Engineer: The binder covers a patch of Tistrella TssJ, a type VI secretion system lipoprotein, where helical residues sit alongside strands and loops.

The target sequence is: MAIVAISLALPLQACSDRPVSDLIGTADRLFSLRFGDSAPDEAEIAILAHKDANPDAEGRASPVVLRFFQLSQPGAFQQADYFALNENPRGVLGGTLIDQGELVMAPGSSRELVFSADQRTRAIGVVAGFRDIDEARWRSLIEVDPYDLEPLQVVIDGTDVTIGLKPED

The starting minibinder is: MEEVKKEYVELYKEYMALPNKSKFPEKMQKRYKELVKLLDPESFYLLNNRYAGDPKKKDEYLKQ

Modelled complex:
């Protein structure tokens, strides 16, 4: 089963007649779902990395990779050791793993992506590859309803990653 | 640094050879923590983040 497929094909269109809002289909996507398995809803996920994200031993912020997981159940994700989950998510999560996504966040940056969920999805987990795992909140999870998706926000602050509902306004 | 990178990749391979990969034994966790303190930032980013779960790319990185 192919879980990750990245296609860079962007359709060029005669753009004079289409509003900018019709480009929603060209927005960056967080997950690559299997054909025909996604629920119809889409939602925004906003990712914010504070300027102090992922400090090294000298306190300097550094880029961090975030790994996202669509899960049918949260238990294996919440029980996993960092190394095992980071290096072998399929083996650790087993049948609870539906899909994966990843992206790199520079300190002080923000990204807005869209996602849809597989109909079996009940939670989205995020793991941050922080340099200092011992003192880090390197994983966070939010329960979701694939048929009633709400906008989400991920915040990276120092060695803490959190995922929750995106605040209004 | 080359030896630290090699030891990181060997830790990964020893982990992948375990009969139960859903757990990370405490002895290996101690080795991981020591290696991360010794890896420079680029090596940590590549081996731990970018090439996570990818033994072929880890091996290619060691050979460069």
């Amino acid at each position: 089963m192919a879980i990750v497929a990245i296609s860079l094909a962007l359709p060029l269109q005669a753009c004079s007649d289409r509003p900018v809002s019709d480009l929603i289909g060209t927005a960056d996507r967080l997950f690559s779902l299997r054909f025909g398995d996604s629920a119809p809803d889409e939602a925004e996920i906003a990712i914010l990395a504070h300027k102090d994200a992922n400090p090294d031993a000298e306190g300097r912020a550094s880029p961090v990779v975030l790994r996202f997981f669509q899960l049918s159940q949260p238990g294996a994700f919440q029980q996993a050791d960092y190394f095992a989950l980071n290096e072998n998510p399929r083996g650790v999560l087993g049948g609870t793993l539906i899909d994966q996504g990843e992206l790199v966040m520079a300190p002080g940056s923000s990204r807005e992506l869209v996602f849809s969920a597989d109909q079996r999805t009940r939670a989205i987990g995020v793991v941050a590859g922080f340099r200092d795992i011992d003192e880090a909140r390197w994983r966070s999870l939010i329960e979701v309803d694939p048929y009633d998706l709400e906008p989400l926000q991920v915040v990276i602050d120092g060695t803490d990653v959190t995922i929750g509902l995106k605040p209004e306004d | 640094m080359e030896e630290v990178k090699k030891e990181y990749v060997e830790l990964y391979k020893e982990y992948m050879a375990l009969p139960n990969k859903s757990k990370f034994p405490e002895k290996m966790q101690k080795r991981y923590k020591e290696l991360v303190k010794l890896l420079d930032p680029e090596s940590f980013y590549l081996l731990n983040n970018r090439y996570a779960g990818d033994p072929k790319k880890k091996d290619e990185y060691l050979k460069q």

Analyst: That surface includes target Tyr82, Phe83 and Glu87 in the helical part, Val65 on a strand, and Arg131 and Asp134 in a loop. All structures and binding outcomes here are computed, not measured.

Engineer: Binder Asn49 touches target Val65 and has a backbone hydrogen bond with Arg67, while binder Ala52 rests against target Asn86. What is the expected outcome of Asn49→Asp/Ala52→Asn?

Analyst: Probably diminished binding. The binder sits differently, and neither new residue keeps a steady contact. Either change could be responsible.

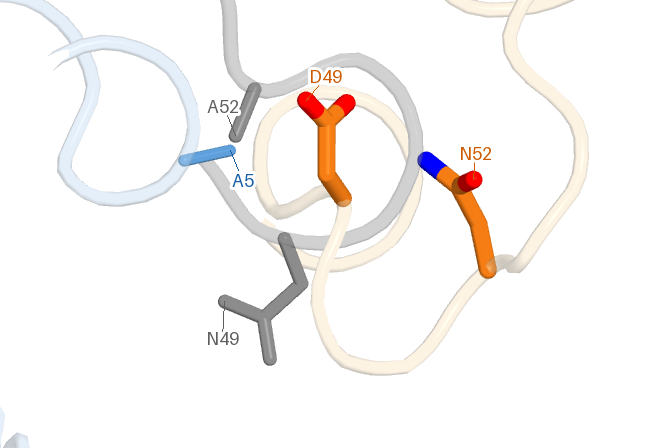
Asn49→Asp/Ala52→Asn near target Ala5, with the old binder laid onto the new pose, old side chains gray, new ones orange and target residues blue. Each close-up shows one of several predicted models, with close polar atoms joined by dashes; a bond that most other predictions lack is treated as absent in the text.

Engineer: Binder Pro55, in helix 4, has no steady target contact. Is Pro55→Leu an upgrade?

Analyst: Yes, a predicted upgrade, and it becomes the running best. Leucine makes no steady contact either, so the interface doesn't explain it; perhaps it suits the helix better.

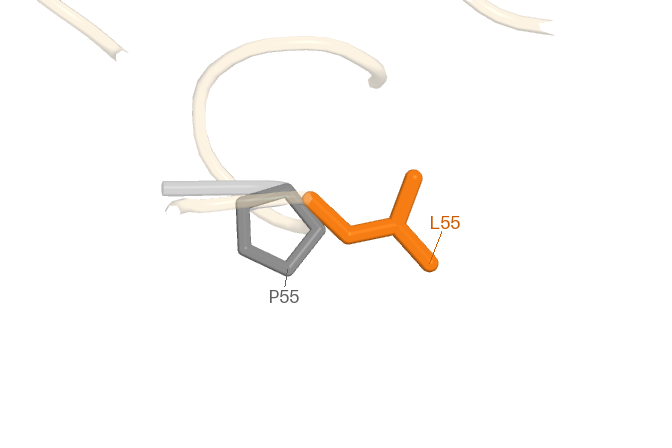
Pro55→Leu, with no target residue close enough to draw.

Engineer: Binder loop residue Phe24 lies against target Asp81 and Phe83, with a backbone hydrogen bond to Asp81, and binder Ala52 meets target Asn86. If the running best acquires Phe24→Lys/Ala52→Pro, which way would binding move?

Analyst: Sharply downward, most likely. No reliable pose emerges. Losing the ring or stiffening a loop with proline could each matter.

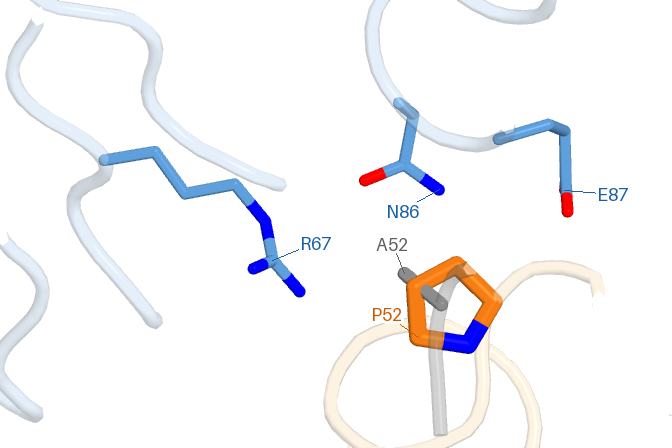
Ala52→Pro with target Arg67, Asn86 and Glu87.

Engineer: Binder Lys21, in a loop, grazes target Ala84, Asn88 and Val92. Tyr32, in binder helix 2, presses against target Tyr82 and Phe83. Does Lys21→Asn/Tyr32→Val favour or disfavour binding?

Analyst: It is predicted to disfavour binding strongly, and the binder's placement becomes uncertain. Valine may be too short to reach those target rings, though this round cannot separate the changes.

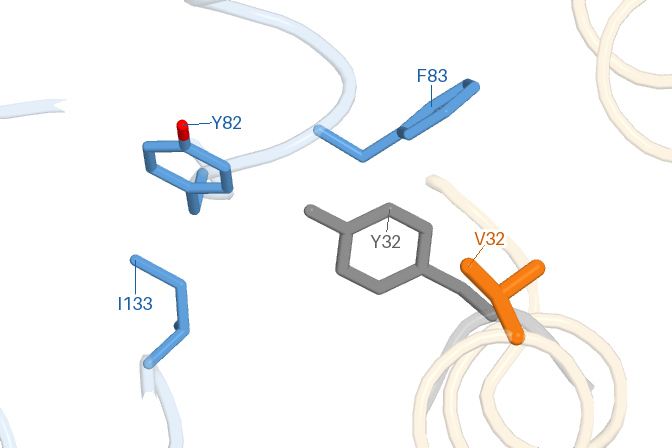
Tyr32→Val laid onto the earlier pose, with target Tyr82, Phe83 and Ile133.

Engineer: Binder Leu47, in helix 3, only brushes target Glu87. What happens to binding in the Leu47→Ile variant?

Analyst: It likely drops steeply. Isoleucine keeps the same faint contact, so contacts offer no explanation. Its branching near the backbone may suit the helix poorly.

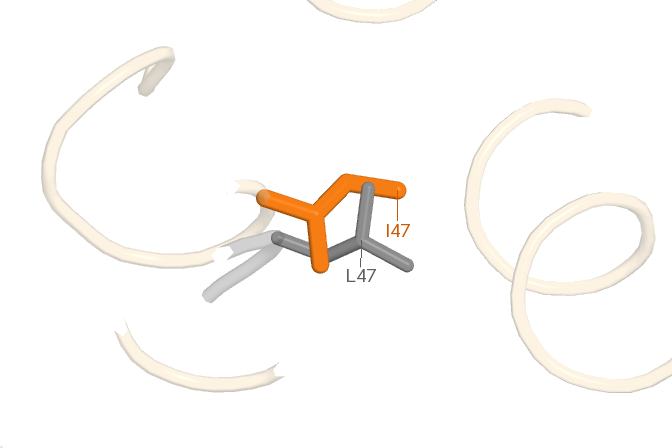
Leu47→Ile, with no target residue within drawing range.

Engineer: Binder loop residue Ser22 skims target Ala84, and Arg50 in binder helix 3 has no steady partner. With Ser22→Arg/Arg50→Phe, does the binder hold on any differently?

Analyst: Yes, it is expected to lose much of its hold. The pose shifts, and neither new residue settles against the target. The cause is unclear.

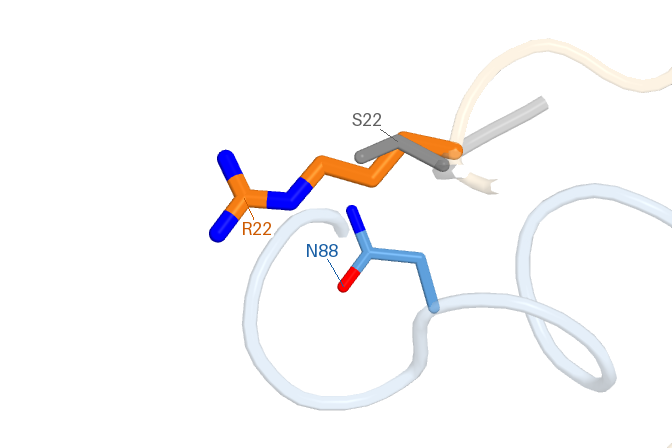
Ser22→Arg near target Asn88, with the old binder laid onto the new pose.

Engineer: Binder Lys33, in helix 2, lies against target Asp134 and forms a salt bridge with it. What should we expect from Lys33→Val?

Analyst: Probably weaker binding. Valine still touches Asp134 but cannot pair with its charge, the likely cost. Binder Tyr32 gains contact with target Ile133, while binder Ala52 loses target Asn86.

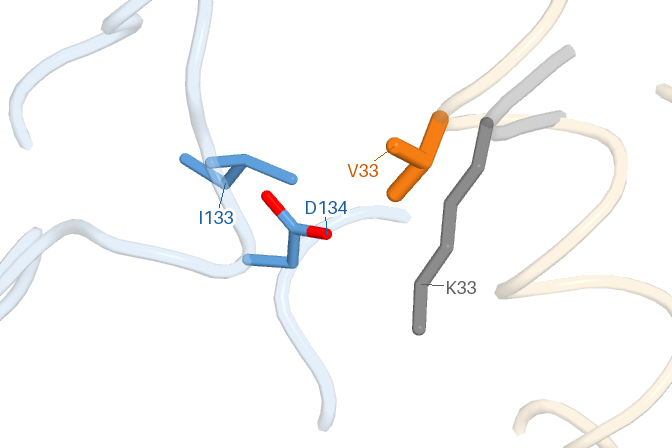
Lys33→Val with target Ile133 and Asp134.

Engineer: Back to binder Phe24, which sits on target Asp81 and Phe83. Is Phe24→Lys alone an upgrade?

Analyst: No, a large predicted downgrade. Lysine forms a salt bridge with Asp81 and still touches Phe83, but the backbone hydrogen bond goes, as does binder Ala52's contact with target Asn86. A charge pair seems a poor substitute for the ring's fit.

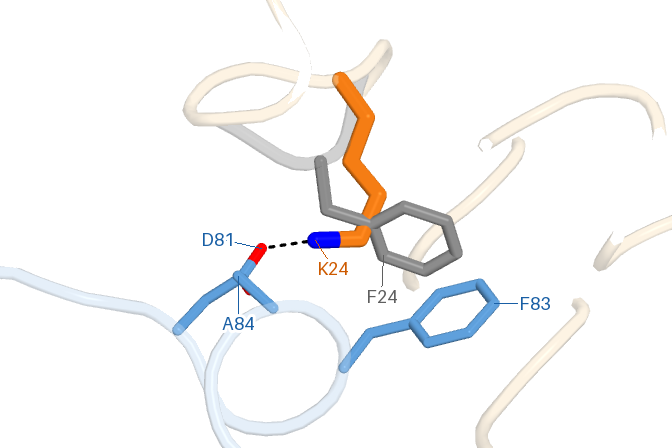
Phe24→Lys with target Asp81, Phe83 and Ala84.

Engineer: Binder Tyr15, in helix 1, contacts target Phe83, Ala84 and Asn88. Where would Tyr15→Trp move binding?

Analyst: Downward, most likely. Tryptophan keeps those partners and adds target Glu87, and binder Lys21 gains a backbone hydrogen bond with target Asn88. But binder Phe24 no longer nestles against target Asp81, so the bigger ring may disturb its neighbours.

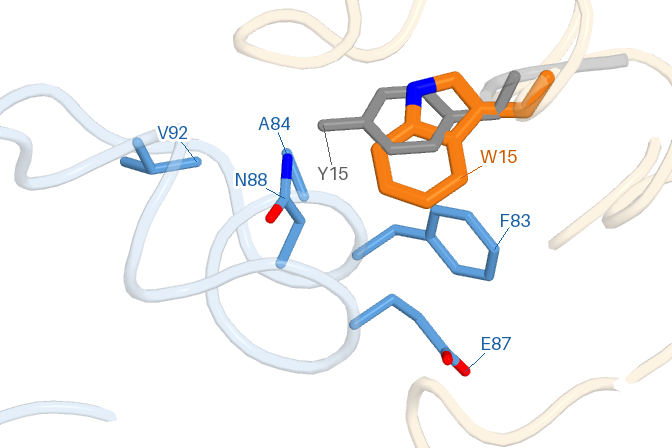
Tyr15→Trp with target Phe83, Ala84, Glu87, Asn88 and Val92.

Engineer: Binder loop residue Lys23 just reaches target Asp81. Does Lys23→Tyr help or hinder binding?

Analyst: It hinders binding in the prediction. Tyrosine is just as peripheral, and binder Leu11 gains contact with target Phe83, so the contacts don't account for the loss.

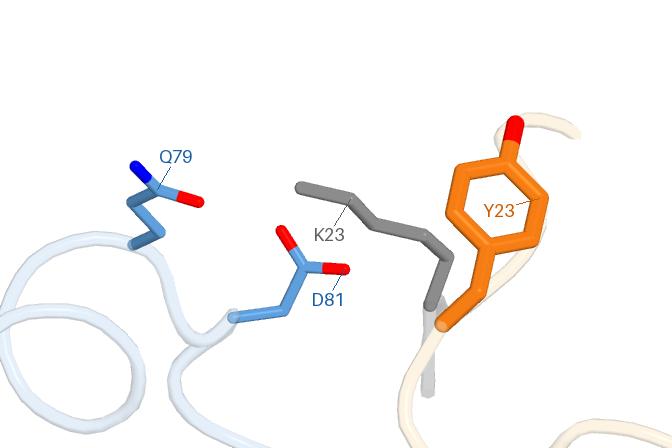
Lys23→Tyr with target Gln79 and Asp81.

Engineer: Binder Ala52 sits in a loop against target Asn86. What happens to binding with Ala52→Ile?

Analyst: It likely falls a long way, and no dependable pose is found. There may be room for only a small side chain, which would also fit the rounds involving asparagine and proline here.

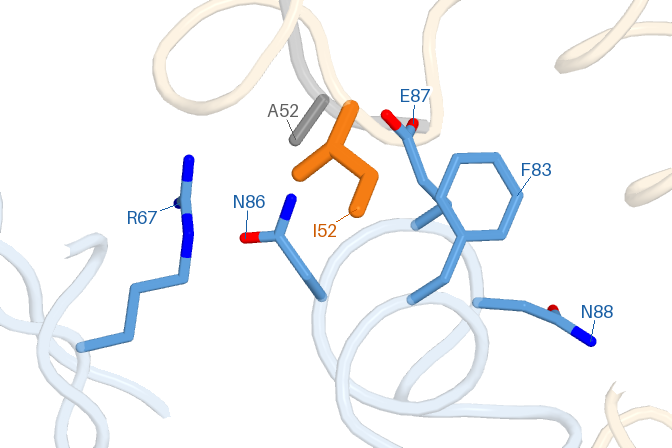
Ala52→Ile laid onto the earlier pose, with target Arg67, Phe83, Asn86, Glu87 and Asn88.

Engineer: Binder Leu38, in helix 2, has no steady target contact. Asn48, in binder helix 3, hydrogen-bonds to target Tyr82 and has a backbone hydrogen bond with Asn86. Does swapping in Leu38→Glu/Asn48→Ala alter the hold?

Analyst: Yes, it is predicted to hold on better, and both changes join Leu55 in the running best. Glu38 has no steady partner. Ala48 keeps the backbone bond, but neither it nor binder Tyr32 now engages target Tyr82. Alanine may stabilise the helix, or glutamate may suit an exposed site; neither can take sole credit.

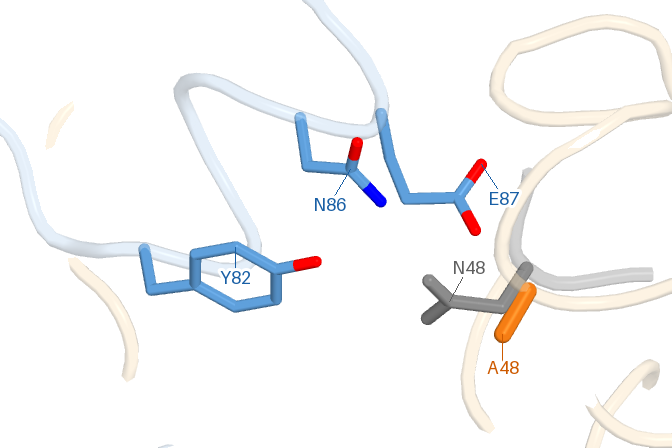
Asn48→Ala with target Tyr82, Asn86 and Glu87.

Engineer: Binder Gln29, in helix 2, lightly touches target Asp134. What is the expected outcome of Gln29→Val?

Analyst: Probably much diminished binding. Valine has no steady contact, although binder Tyr32 regains target Tyr82. A branched, nonpolar residue may suit neither the helix nor the acidic surface nearby.

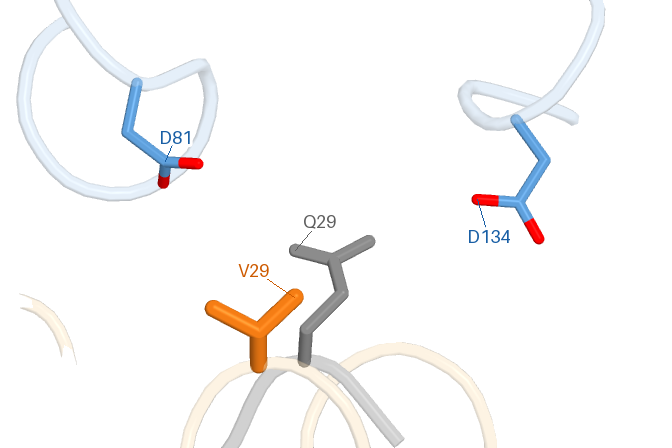
Gln29→Val with target Asp81 and Asp134.

Engineer: Binder loop residue Leu39 has a backbone hydrogen bond with target Arg131. Is Leu39→Tyr a step up?

Analyst: No, a big step down in predicted binding, with no trustworthy placement. The larger ring might distort the loop that presents that bond.

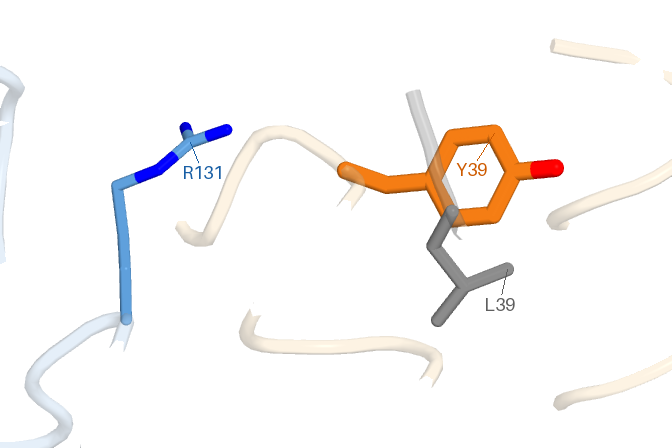
Leu39→Tyr with target Arg131.

Engineer: Binder Phe44, in helix 3, leans on target Phe130 and Arg131, and binder loop residue Gly53 has a backbone hydrogen bond with target Glu87. If the running best takes Phe44→Trp/Gly53→Arg, which way would binding go?

Analyst: Far downward, most likely. In a different pose, Trp44 touches target Ser62, Pro63 and Arg131 and hydrogen-bonds to Pro63's backbone, while binder Arg53 finds no steady partner. Extra bulk at either site could spoil the original fit.

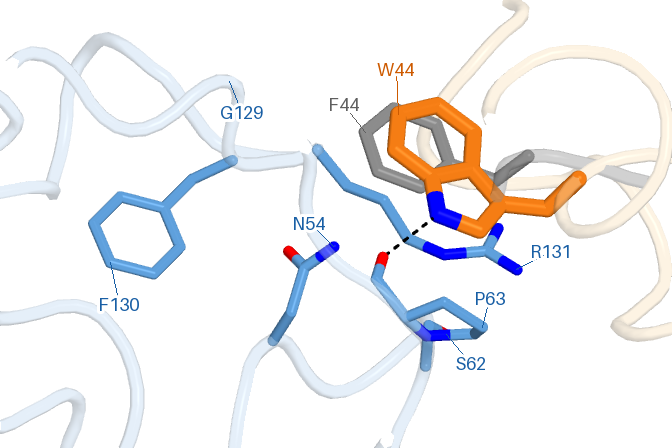
Phe44→Trp near target Ser62, Pro63, Phe130 and Arg131, with the old binder laid onto the new pose.

Engineer: Binder Phe24 still meets target Asp81 and Phe83. Does the binder grip any differently with Phe24→His?

Analyst: Yes, its modelled grip is far weaker. Histidine has no steady contact, and the pose shifts. Binder Tyr8 loses target Phe83 and Glu87, and binder Tyr15 loses target Ala84, though binder Tyr12 and Lys37 gain hydrogen bonds with target Glu87 and Ala57, respectively. Together with the lysine result, this suggests the site needs a hydrophobic ring.

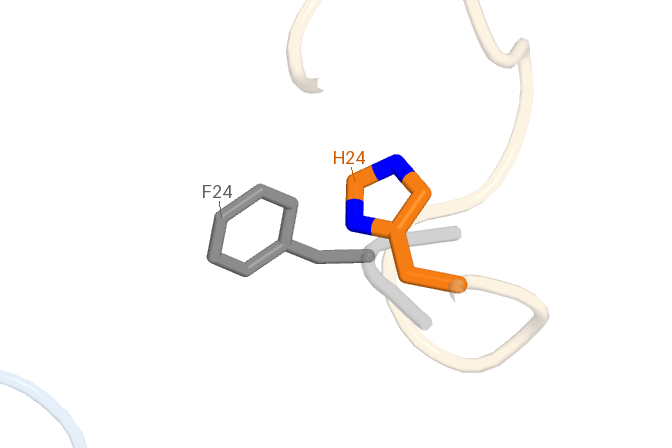
Phe24→His, with the old binder laid onto the new pose and no target residue near enough to draw.

Engineer: Binder Tyr15 rests on target Phe83, Ala84 and Asn88. Does Tyr15→His favour or disfavour binding?

Analyst: It is predicted to favour binding, and joins the running best. Histidine only grazes those residues and Glu87. Binder Phe24, Tyr32 and Lys33 gain target Ala84, Glu87 and Phe83, respectively, while binder Tyr8 loses target Phe83 and Phe24 loses its backbone bond. Given tryptophan's result, a smaller ring may let the neighbours settle closer.

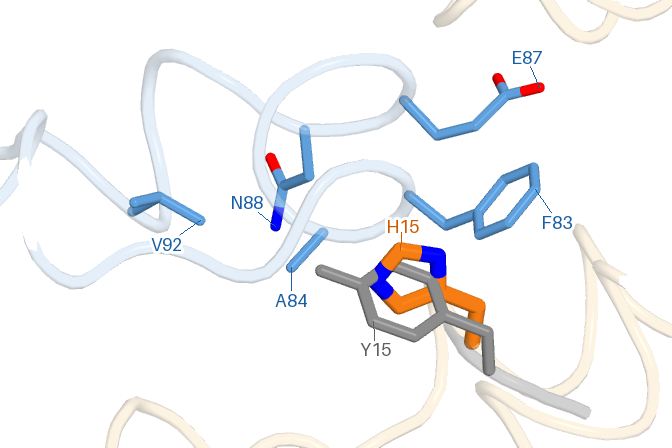
Tyr15→His with target Phe83, Ala84, Glu87, Asn88 and Val92.

Engineer: Binder loop residue Asp40 makes glancing contact with target Arg131. What happens to binding with Asp40→Asn?

Analyst: It likely goes down. Asparagine keeps the faint contact, while binder Tyr32 loses target Glu87. Removing the negative charge may weaken a longer-range attraction to Arg131.

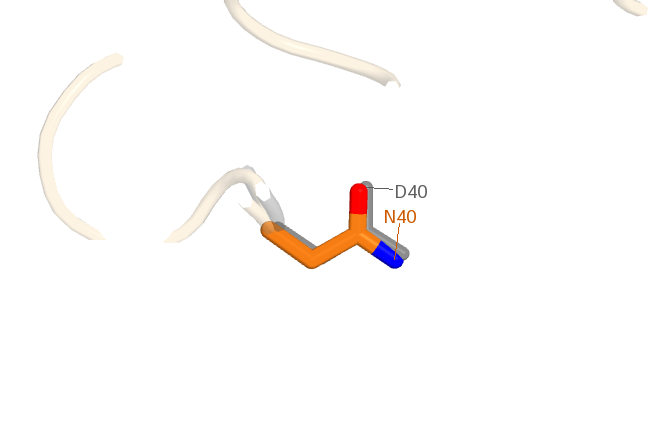
Asp40→Asn, with no target residue close enough to show.

Engineer: Which design is best overall?

Analyst: The one carrying Tyr15→His/Leu38→Glu/Asn48→Ala/Pro55→Leu. It is predicted to bind far better than the start, with a confidently modelled interface.

Its sequence is: MEEVKKEYVELYKEHMALPNKSKFPEKMQKRYKELVKELDPESFYLLANRYAGDLKKKDEYLKQ

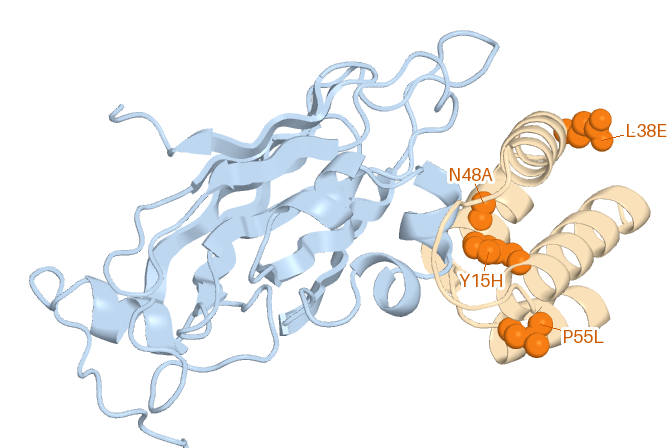
The final complex, with the target pale blue, the binder pale orange and side chains that differ from the start as orange spheres.

Engineer: What does this target want from a binder?

Analyst: The predictions favour hydrophobic cover for target Phe83, supplied by binder Phe24 alongside Tyr32 and Val36. Binder Phe44 lies on target Phe130 and Arg131, and binder Tyr45 on target Val65 and Val104.

Complementary charges surround these contacts: binder Lys33 and Lys37 pair with target Asp134, binder Arg50 with target Glu102, and binder Lys58 with target Glu87, though only Lys33 is changed in isolation. Binder Tyr8, Leu39, Ala48, Asn49 and Gly53 add hydrogen bonds, mostly involving backbone.

On the binder, the predictions also favour a compact ring at 15, a small residue at 52 and a negative charge at 40. They disfavour polar replacements at 24, extra bulk at 15, 39 or 52, and side chains branched near the backbone at helical positions 29, 33 and 47, even where the original residue hardly meets the target.